# Editing a minibinder against a DUF177 domain-containing protein

A phenylalanine on one of the target's strands sat at the heart of this site, with five binder side chains gathered around its ring. The target was a DUF177 domain-containing protein from Pseudomonadota, and the binder was a helical minibinder of 88 residues.

Target sequence: MIRMPLTLASWETSGFERTFKEEAATIDPELLPLQQGLSHSDHALGDDLEFVLFDAREEEGRLQIRAGIFYRGIVAGCSCADDPTPIEPVTEYCEVLLRIHRPDGSTEIELL

Starting binder: DKELENIFMKVVNMSEEEMLEFLRKRVEKELLGDEDMYDAYRWLFKRYKEFYKREHSERSRRRALRRHVRILRRLIRGYREKMAKKNQ

Predicted starting complex, target first:
């Protein structure tokens, strides 16, 4: 269950963008659609994330936030014996829509 | 896209301090000093620079360059959409 009550409470305040980025950084990465969003690798890593806020609006009693997520992934090797190079993370990026519901900040995240 | 590639190629030879100053100036000039965009630029360019330093293959360097340029282009498009909505 993802909840973003601080972001919800900060809606229409000057601190909204910073609150969003700070609270989003606390989301368990396994609950983000990072694996589904991979374009260049096979396994998503959740230990080095950066969020970018593109749009936030209130529609139908909920906040809808469009954001980008920078992260990393790893490419699955076929055989370790043939390639002794360490597995190095590669850059990944996806965009998401977050829907934050009143009153408790229950949040759904959809990959765009 | 050649312009975006050139930006990445400039930063690989910079120190980290030089890169951060260069990116700050670019965001101030082209993106109205948007702090989210500066954070994103810093993250993205730092990752390419790190990859470039460890990678010896020009094919792999070029593939990574294309990947980072594609991501930067998507990032810039998101910024443009953000600014267009502010003008509504």
């Amino acid at each position: 269950m993802i909840r973003m009550p601080l972001t919800l409470a900060s809606w229409e305040t000057s601190g909204f963008e910073r609150t969003f980025k700070e609270e989003a950084a606390t989301i368990d990465p396994e609950l983000l659609p990072l694996q589904q969003g991979l374009s260049h690798s096979d396994h998503a890593l959740g230990d080095d994330l950066e969020f970018v806020l593109f749009d936030a609006r209130e529609e139908e009693g909920r906040l809808q936030i469009r954001a980008g997520i920078f992260y990393r992934g790893i490419v699955a090797g076929c055989s370790c014996a043939d390639d002794p190079t360490p597995i190095e993370p590669v850059t990944e990026y996806c965009e998401v829509l977050l829907r934050i519901h009143r009153p408790d900040g229950s949040t759904e995240i959809e990959l765009l | 896209d050649k312009e975006l590639e050139n930006i990445f190629m400039k930063v690989v030879n910079m120190s980290e301090e030089e890169m951060l100053e260069f990116l700050r100036k670019r965001v101030e000039k082209e993106l109205l000093g948007d702090e989210d965009m500066y954070d994103a630029y810093r993250w993205l360019f730092k990752r390419y620079k790190e990859f470039y330093k460890r990678e010896h293959s020009e094919r792999s360097r070029r593939r990574a360059l294309r990947r980072h340029v594609r991501i930067l282009r998507r990032l810039i498009r998101g910024y443009r959409e953000k600014m267009a909505k502010k003008n509504q």

Every structure and verdict here came from computation, and no affinity was measured.

That phenylalanine, target Phe70, touched Ala40, Trp43 and Leu44 from binder helix 3, and Ile71 and Leu75 from helix 4. Salt bridges surrounded this patch, including those from binder Asp36 and Asp39 to target Lys21. Each candidate below was made from the best design so far, the incumbent, and compared with it.

## Candidate 1: W43D/R47H

W43D/R47H appeared, in the prediction, to impair binding severely. Binder Trp43 had lain against target Asp48, Glu50, Phe70, Tyr71, Arg72 and Thr91 and hydrogen-bonded to Asp48, which also formed a salt bridge with binder Arg47.

The binder now took a different pose, with Asp43 near the like charge of target Glu50 and His47 against target Phe70. Replacing a broad ring with a small acid beside acidic residues was probably costly, although its effect could not be separated from losing the arginine.

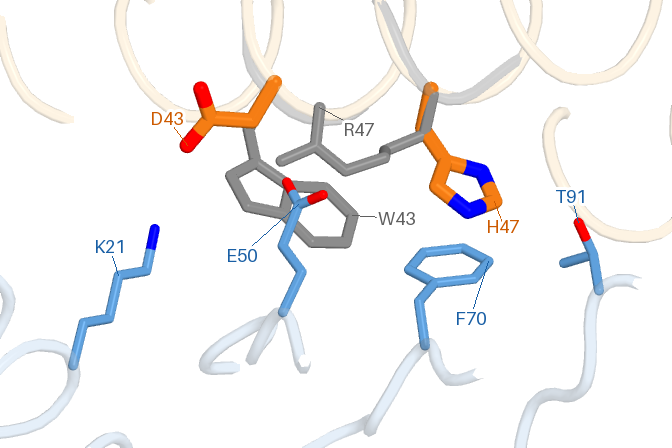
W43D/R47H near target Lys21, Glu50, Phe70 and Thr91, with the old binder laid onto the new pose, old side chains in gray, new ones in orange and target residues in blue. Here and below, any dashes link polar atoms that lie close in one sampled model; the description keeps to bonds found in a majority of the models.

## Candidate 2: A40V/R74Y

The change was A40V/R74Y, and the predicted hold on the target was far looser. Binder Ala40 in helix 3 had rested on target Phe70, and Arg74 in helix 4 on target Tyr93. The variant could not be placed reliably, leaving no new contacts to interpret. Branched valine may have crowded a spot suited to alanine, but the tyrosine could equally have been responsible.

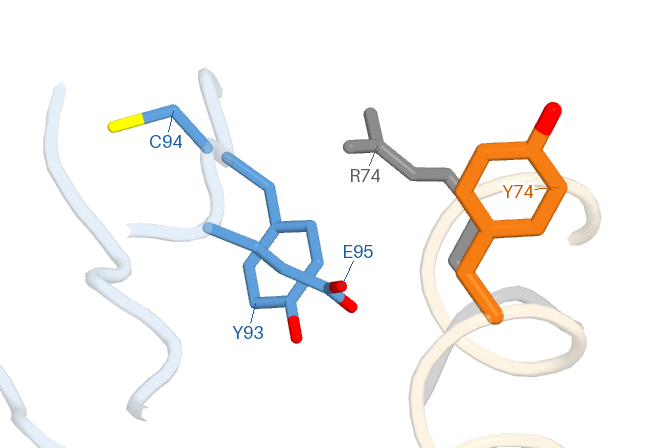
R74Y near target Tyr93, Cys94 and Glu95, with the variant laid onto the earlier design's pose.

## Candidate 3: D36A/H68F

D36A/H68F, within the binding region, was predicted to disfavor binding heavily. Binder Asp36 in helix 3 had paired with target Lys21 and hydrogen-bonded to the backbone of target Leu53. Binder His68 in helix 4 had hydrogen-bonded to target Thr91. Neither new side chain could make such polar contacts, and no dependable pose emerged. The pair did not reveal how much each edit cost.

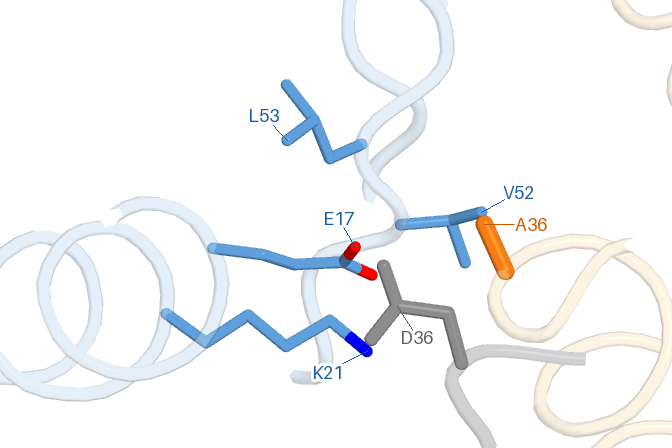
D36A with target Glu17, Lys21, Val52 and Leu53.

## Candidate 4: Y48F

The predicted affinity of Y48F was compromised. Binder position 48 lay in helix 3, but neither tyrosine nor phenylalanine kept steady contact with the target, so the contacts did not explain the loss. The edit removed only a hydroxyl group, which may have helped the binder's own fold.

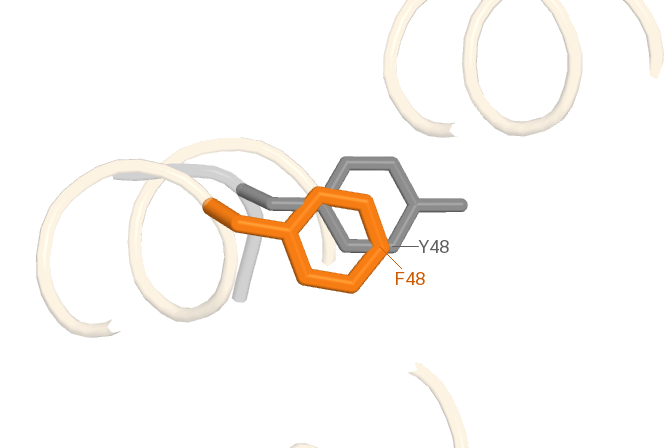
Y48F, with no target residue close enough to draw.

## Candidate 5: D36Y

With D36Y, the binder was expected to bind far less avidly. The aspartate's links to target Lys21 and the Leu53 backbone gave way to a model with no trustworthy placement. This time the loss belonged to binder position 36 alone. Tyrosine can form hydrogen bonds, but it lacks the charge and was presumably too large to reproduce aspartate's geometry.

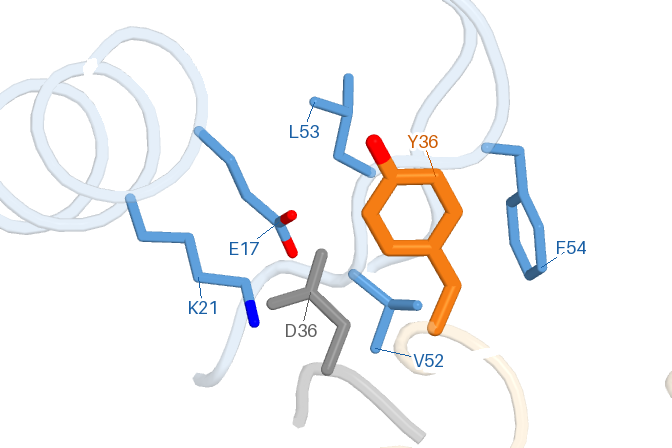
D36Y with target Glu17, Lys21, Val52, Leu53 and Phe54.

## Candidate 6: K29E

As a variant of the incumbent, K29E was a stronger predicted binder, and it was carried forward. Binder position 29, in helix 2, made no lasting target contact before or after. Reversing its charge might have improved the electrostatic balance within the binder, but the contacts themselves offered no explanation.

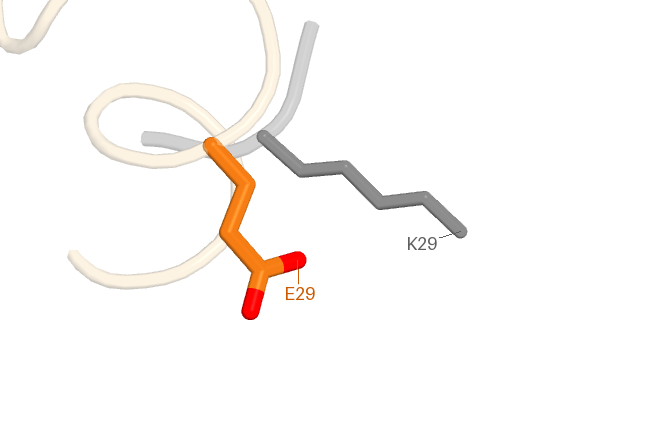
K29E, with no target residue within drawing range.

## Candidate 7: A40L/R67W

A40L/R67W appeared to weaken modelled binding greatly relative to the K29E incumbent. Binder Leu40 kept alanine's contact with target Phe70 and added Val52. In helix 4, binder Arg67 had leaned on target His40 and Val90, whereas Trp67 met Ser39 and His40 and hydrogen-bonded to the Thr91 backbone.

Elsewhere, binder Arg74 gained a salt bridge to target Glu95, and binder Asp34 no longer sat near the like charge of target Glu17. However, binder Asp36 lost its contacts with target Val52 and the Leu53 backbone. One reading is that the added bulk made new contacts at the expense of more valuable ones.

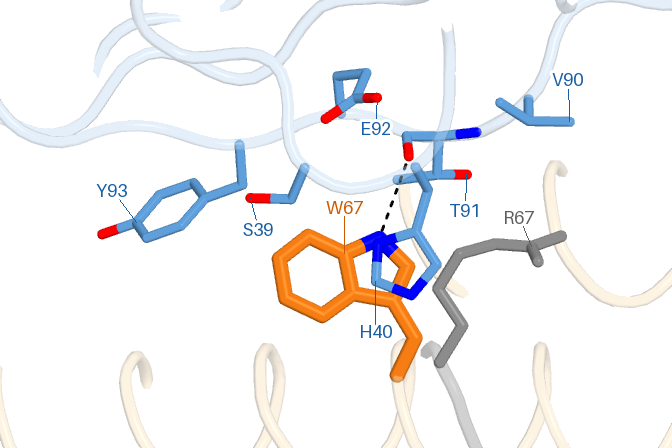
R67W with target Ser39, His40, Val90, Thr91, Glu92 and Tyr93.

## Candidate 8: R54K

The edit was R54K, and the computed hold on the target was tighter, so it joined K29E in the incumbent. Binder Arg54 in helix 3 had formed a salt bridge with target Glu88. Lys54 preserved that bridge and also packed against the glutamate. The shorter cation may simply have fitted this target loop better.

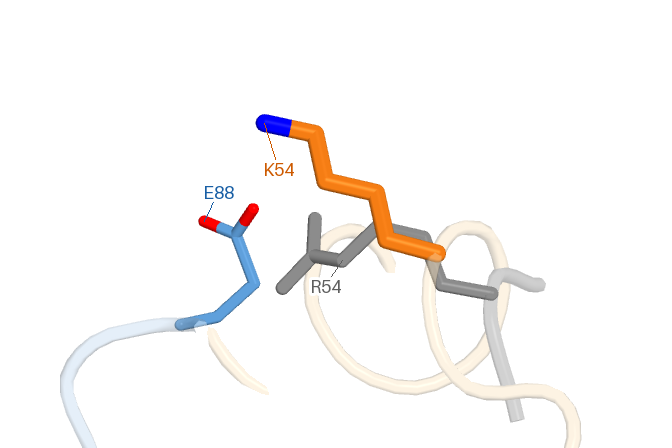
R54K with target Glu88.

## Candidate 9: F22Y

F22Y, in binder helix 2, had a neutral influence on predicted binding and was not kept. Neither ring engaged the target consistently, and the binder apparently accommodated the extra hydroxyl without benefit or harm.

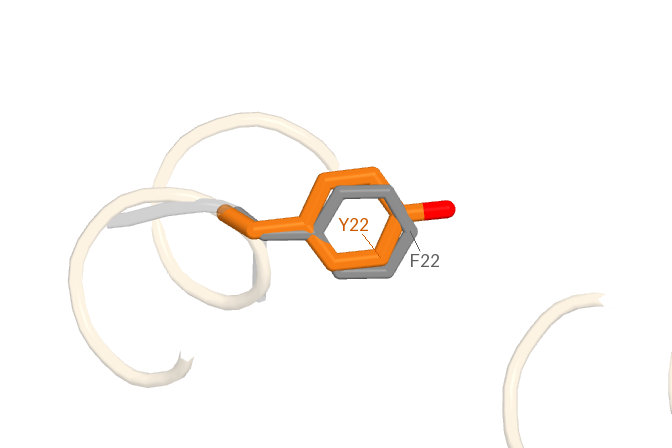
F22Y, with no target residue near enough to show.

## Candidate 10: D36N/F51Y

Predicted affinity for D36N/F51Y was badly compromised. Binder Asn36 still touched target Val52 and bonded to the Leu53 backbone, but the salt bridge to target Lys21 became a hydrogen bond. Further along helix 3, binder Phe51 had packed against target Pro86 and Glu88, while Tyr51 found no steady partner. Both edits looked conservative, yet each gave up an interaction, and either could have driven the loss.

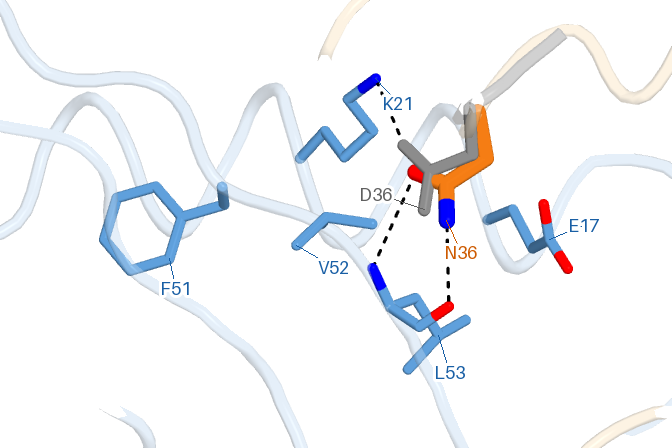
D36N with target Glu17, Lys21, Phe51, Val52 and Leu53.

## Candidate 11: E55L/H68N

With E55L/H68N, the prediction was that the binder might well bind more avidly, and both edits entered the incumbent. Glu55, in a binder loop, had had no regular target partner, whereas Leu55 settled against target Pro86. Binder Asn68 only grazed target Thr91, giving up histidine's packing and hydrogen bond.

Binder Phe51 also gained contact with target Val90, and binder Ile71 with target Glu92. Leucine against a nonpolar proline ring was a plausible source of the gain, though neither edit was tested alone. In this combination, the histidine's hydrogen bond was dispensable.

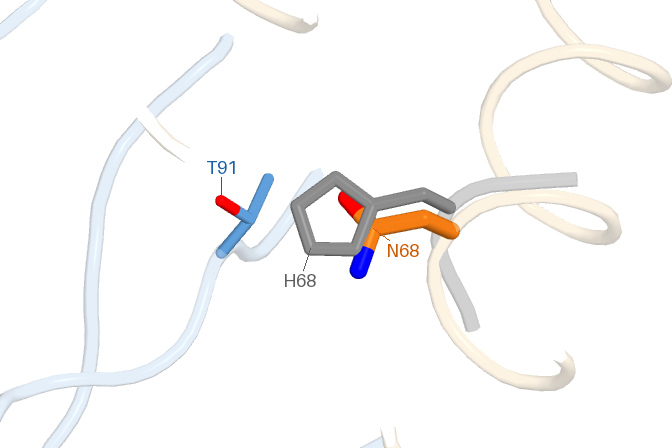
H68N with target Thr91.

## Candidate 12: L32N

As a variant of the new incumbent, L32N was predicted to be about equally effective, and it was not adopted. This binder loop position had no persistent target contact with either residue, which may be why swapping a hydrophobic side chain for a polar one mattered little.

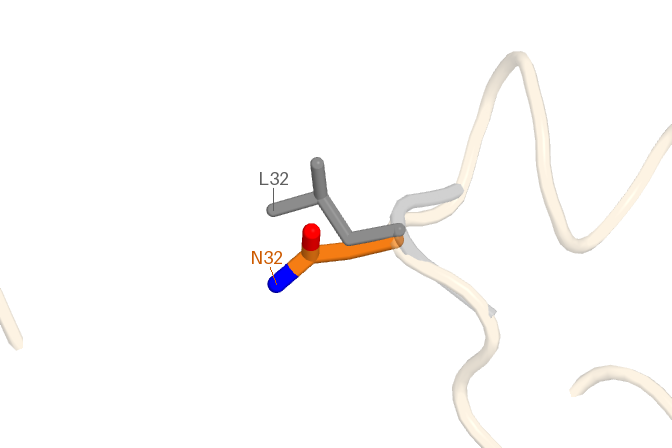
L32N, with no target residue close enough to appear.

## Candidate 13: R61K/K85R

R61K/K85R appeared to leave predicted binding essentially unchanged, so the incumbent stayed. Both edits lay in binder helix 4. Position 61 had no steady target contact in either form. Binder Arg85 kept lysine's salt bridge to target Asp55 and added packing there, but sat near target Arg57 where lysine had been near Arg66. It seemingly traded one repulsive neighbor for another.

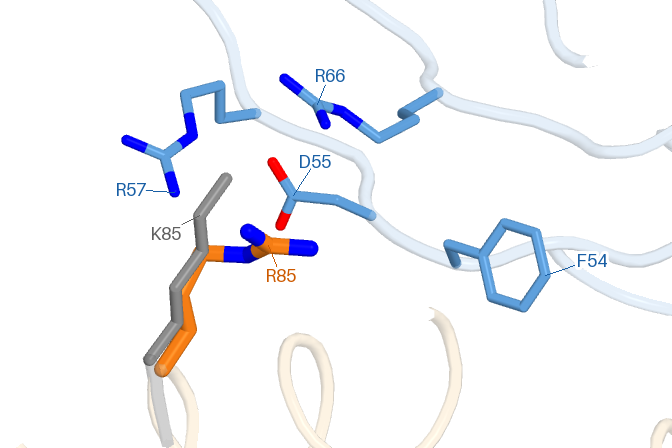
K85R with target Phe54, Asp55, Arg57 and Arg66.

## Candidate 14: L44F

The change was L44F, and the modelled grip became much looser. Binder Leu44 had packed against target Phe70, whereas Phe44 met target Leu6 in a shifted pose. Binder Asp36, Ala40 and Trp43 lost their packing against target Lys21, Phe70 and Thr91, respectively. The larger, rigid ring probably could not fit leucine's space and displaced helix 3.

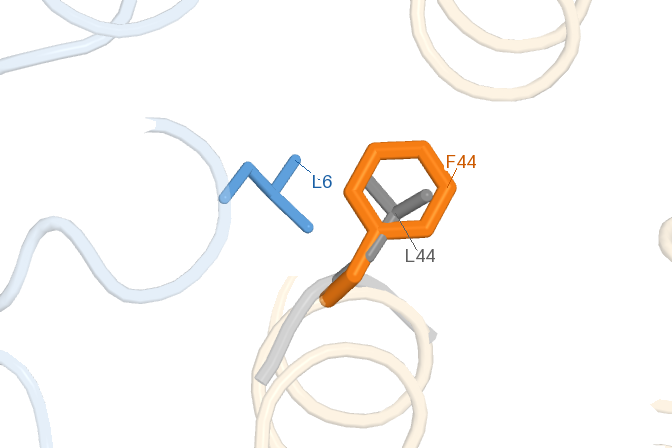
L44F with target Leu6, the old binder laid onto the new pose.

## Candidate 15: D36E

D36E, within the binding region, strongly disfavored binding in the prediction. Binder Asp36 had nestled against target Glu17, Lys21 and Val52 while bonding to the Leu53 backbone. Glu36 instead formed a salt bridge with target Arg102 in a different pose. The charge was unchanged and the side chain only one methylene longer, which suggested that the original site demanded a particular reach.

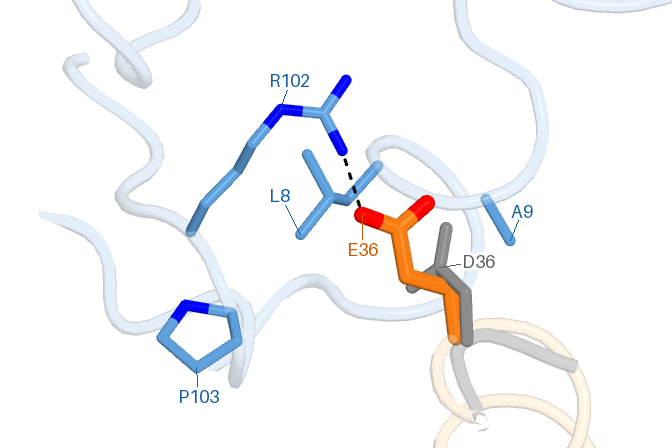
D36E with target Leu8, Ala9, Arg102 and Pro103, the old binder laid onto the new pose.

## Candidate 16: R67I

Computed affinity for R67I was severely compromised. Binder Arg67 had lain against target His40 and Val90, and the isoleucine variant yielded no reliable pose. Arginine had made no salt bridge there, so its long, flexible chain may have supplied packing that a short, branched residue could not.

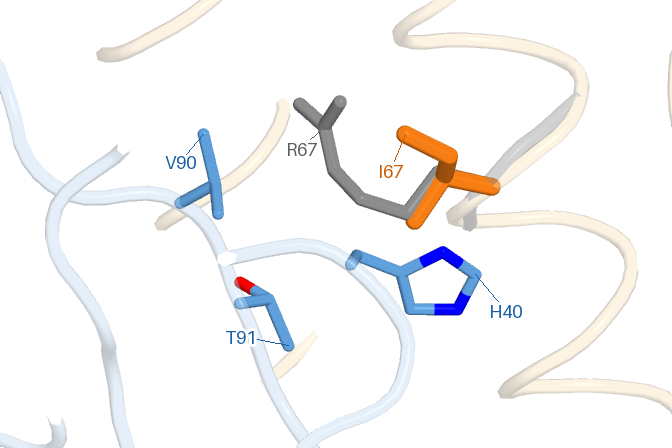
R67I near target His40, Val90 and Thr91, with the variant laid onto the earlier design's pose.

## The final design and what the target favored

The best design was candidate 11, carrying K29E/R54K/E55L/H68N. It was predicted to bind far better than the start, with a confidently modelled interface.

Final binder: DKELENIFMKVVNMSEEEMLEFLRKRVEEELLGDEDMYDAYRWLFKRYKEFYKKLHSERSRRRALRRNVRILRRLIRGYREKMAKKNQ

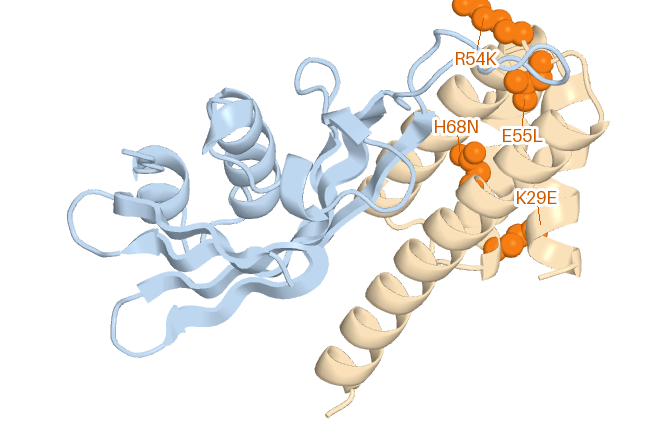
The whole final complex, with the target in pale blue, the binder in pale orange and the K29E/R54K/E55L/H68N side chains as orange spheres.

The predictions favored a closely fitted hydrophobic core around target Phe70: small Ala40, broad Trp43 and aliphatic Leu44 on the binder, supported by Ile71 and Leu75, which were never varied. Beside that core, they favored aspartate at binder position 36, whose short acidic side chain reached both target Lys21 and the Leu53 backbone. Every candidate that replaced it fared far worse, although only tyrosine and glutamate were tried alone.

Toward the target's loops, the favored binder offered Arg47 to Asp48, Lys54 to Glu88, Leu55 to Pro86, Phe51 to Glu88 and Val90, and Arg67 to His40 and Val90. The evidence for Arg47, Phe51 and Leu55, like that for Asn68, came from paired edits. Among binder positions without steady target contact, Glu29 and Tyr48 were preferred for reasons the interface did not reveal.

The predictions argued against adding bulk around target Phe70, placing an acid at binder position 43, changing the reach or charge of Asp36, or replacing Arg67 with a hydrophobic residue. They favored keeping the core intact and refining its edge, near target Pro86 and Glu88.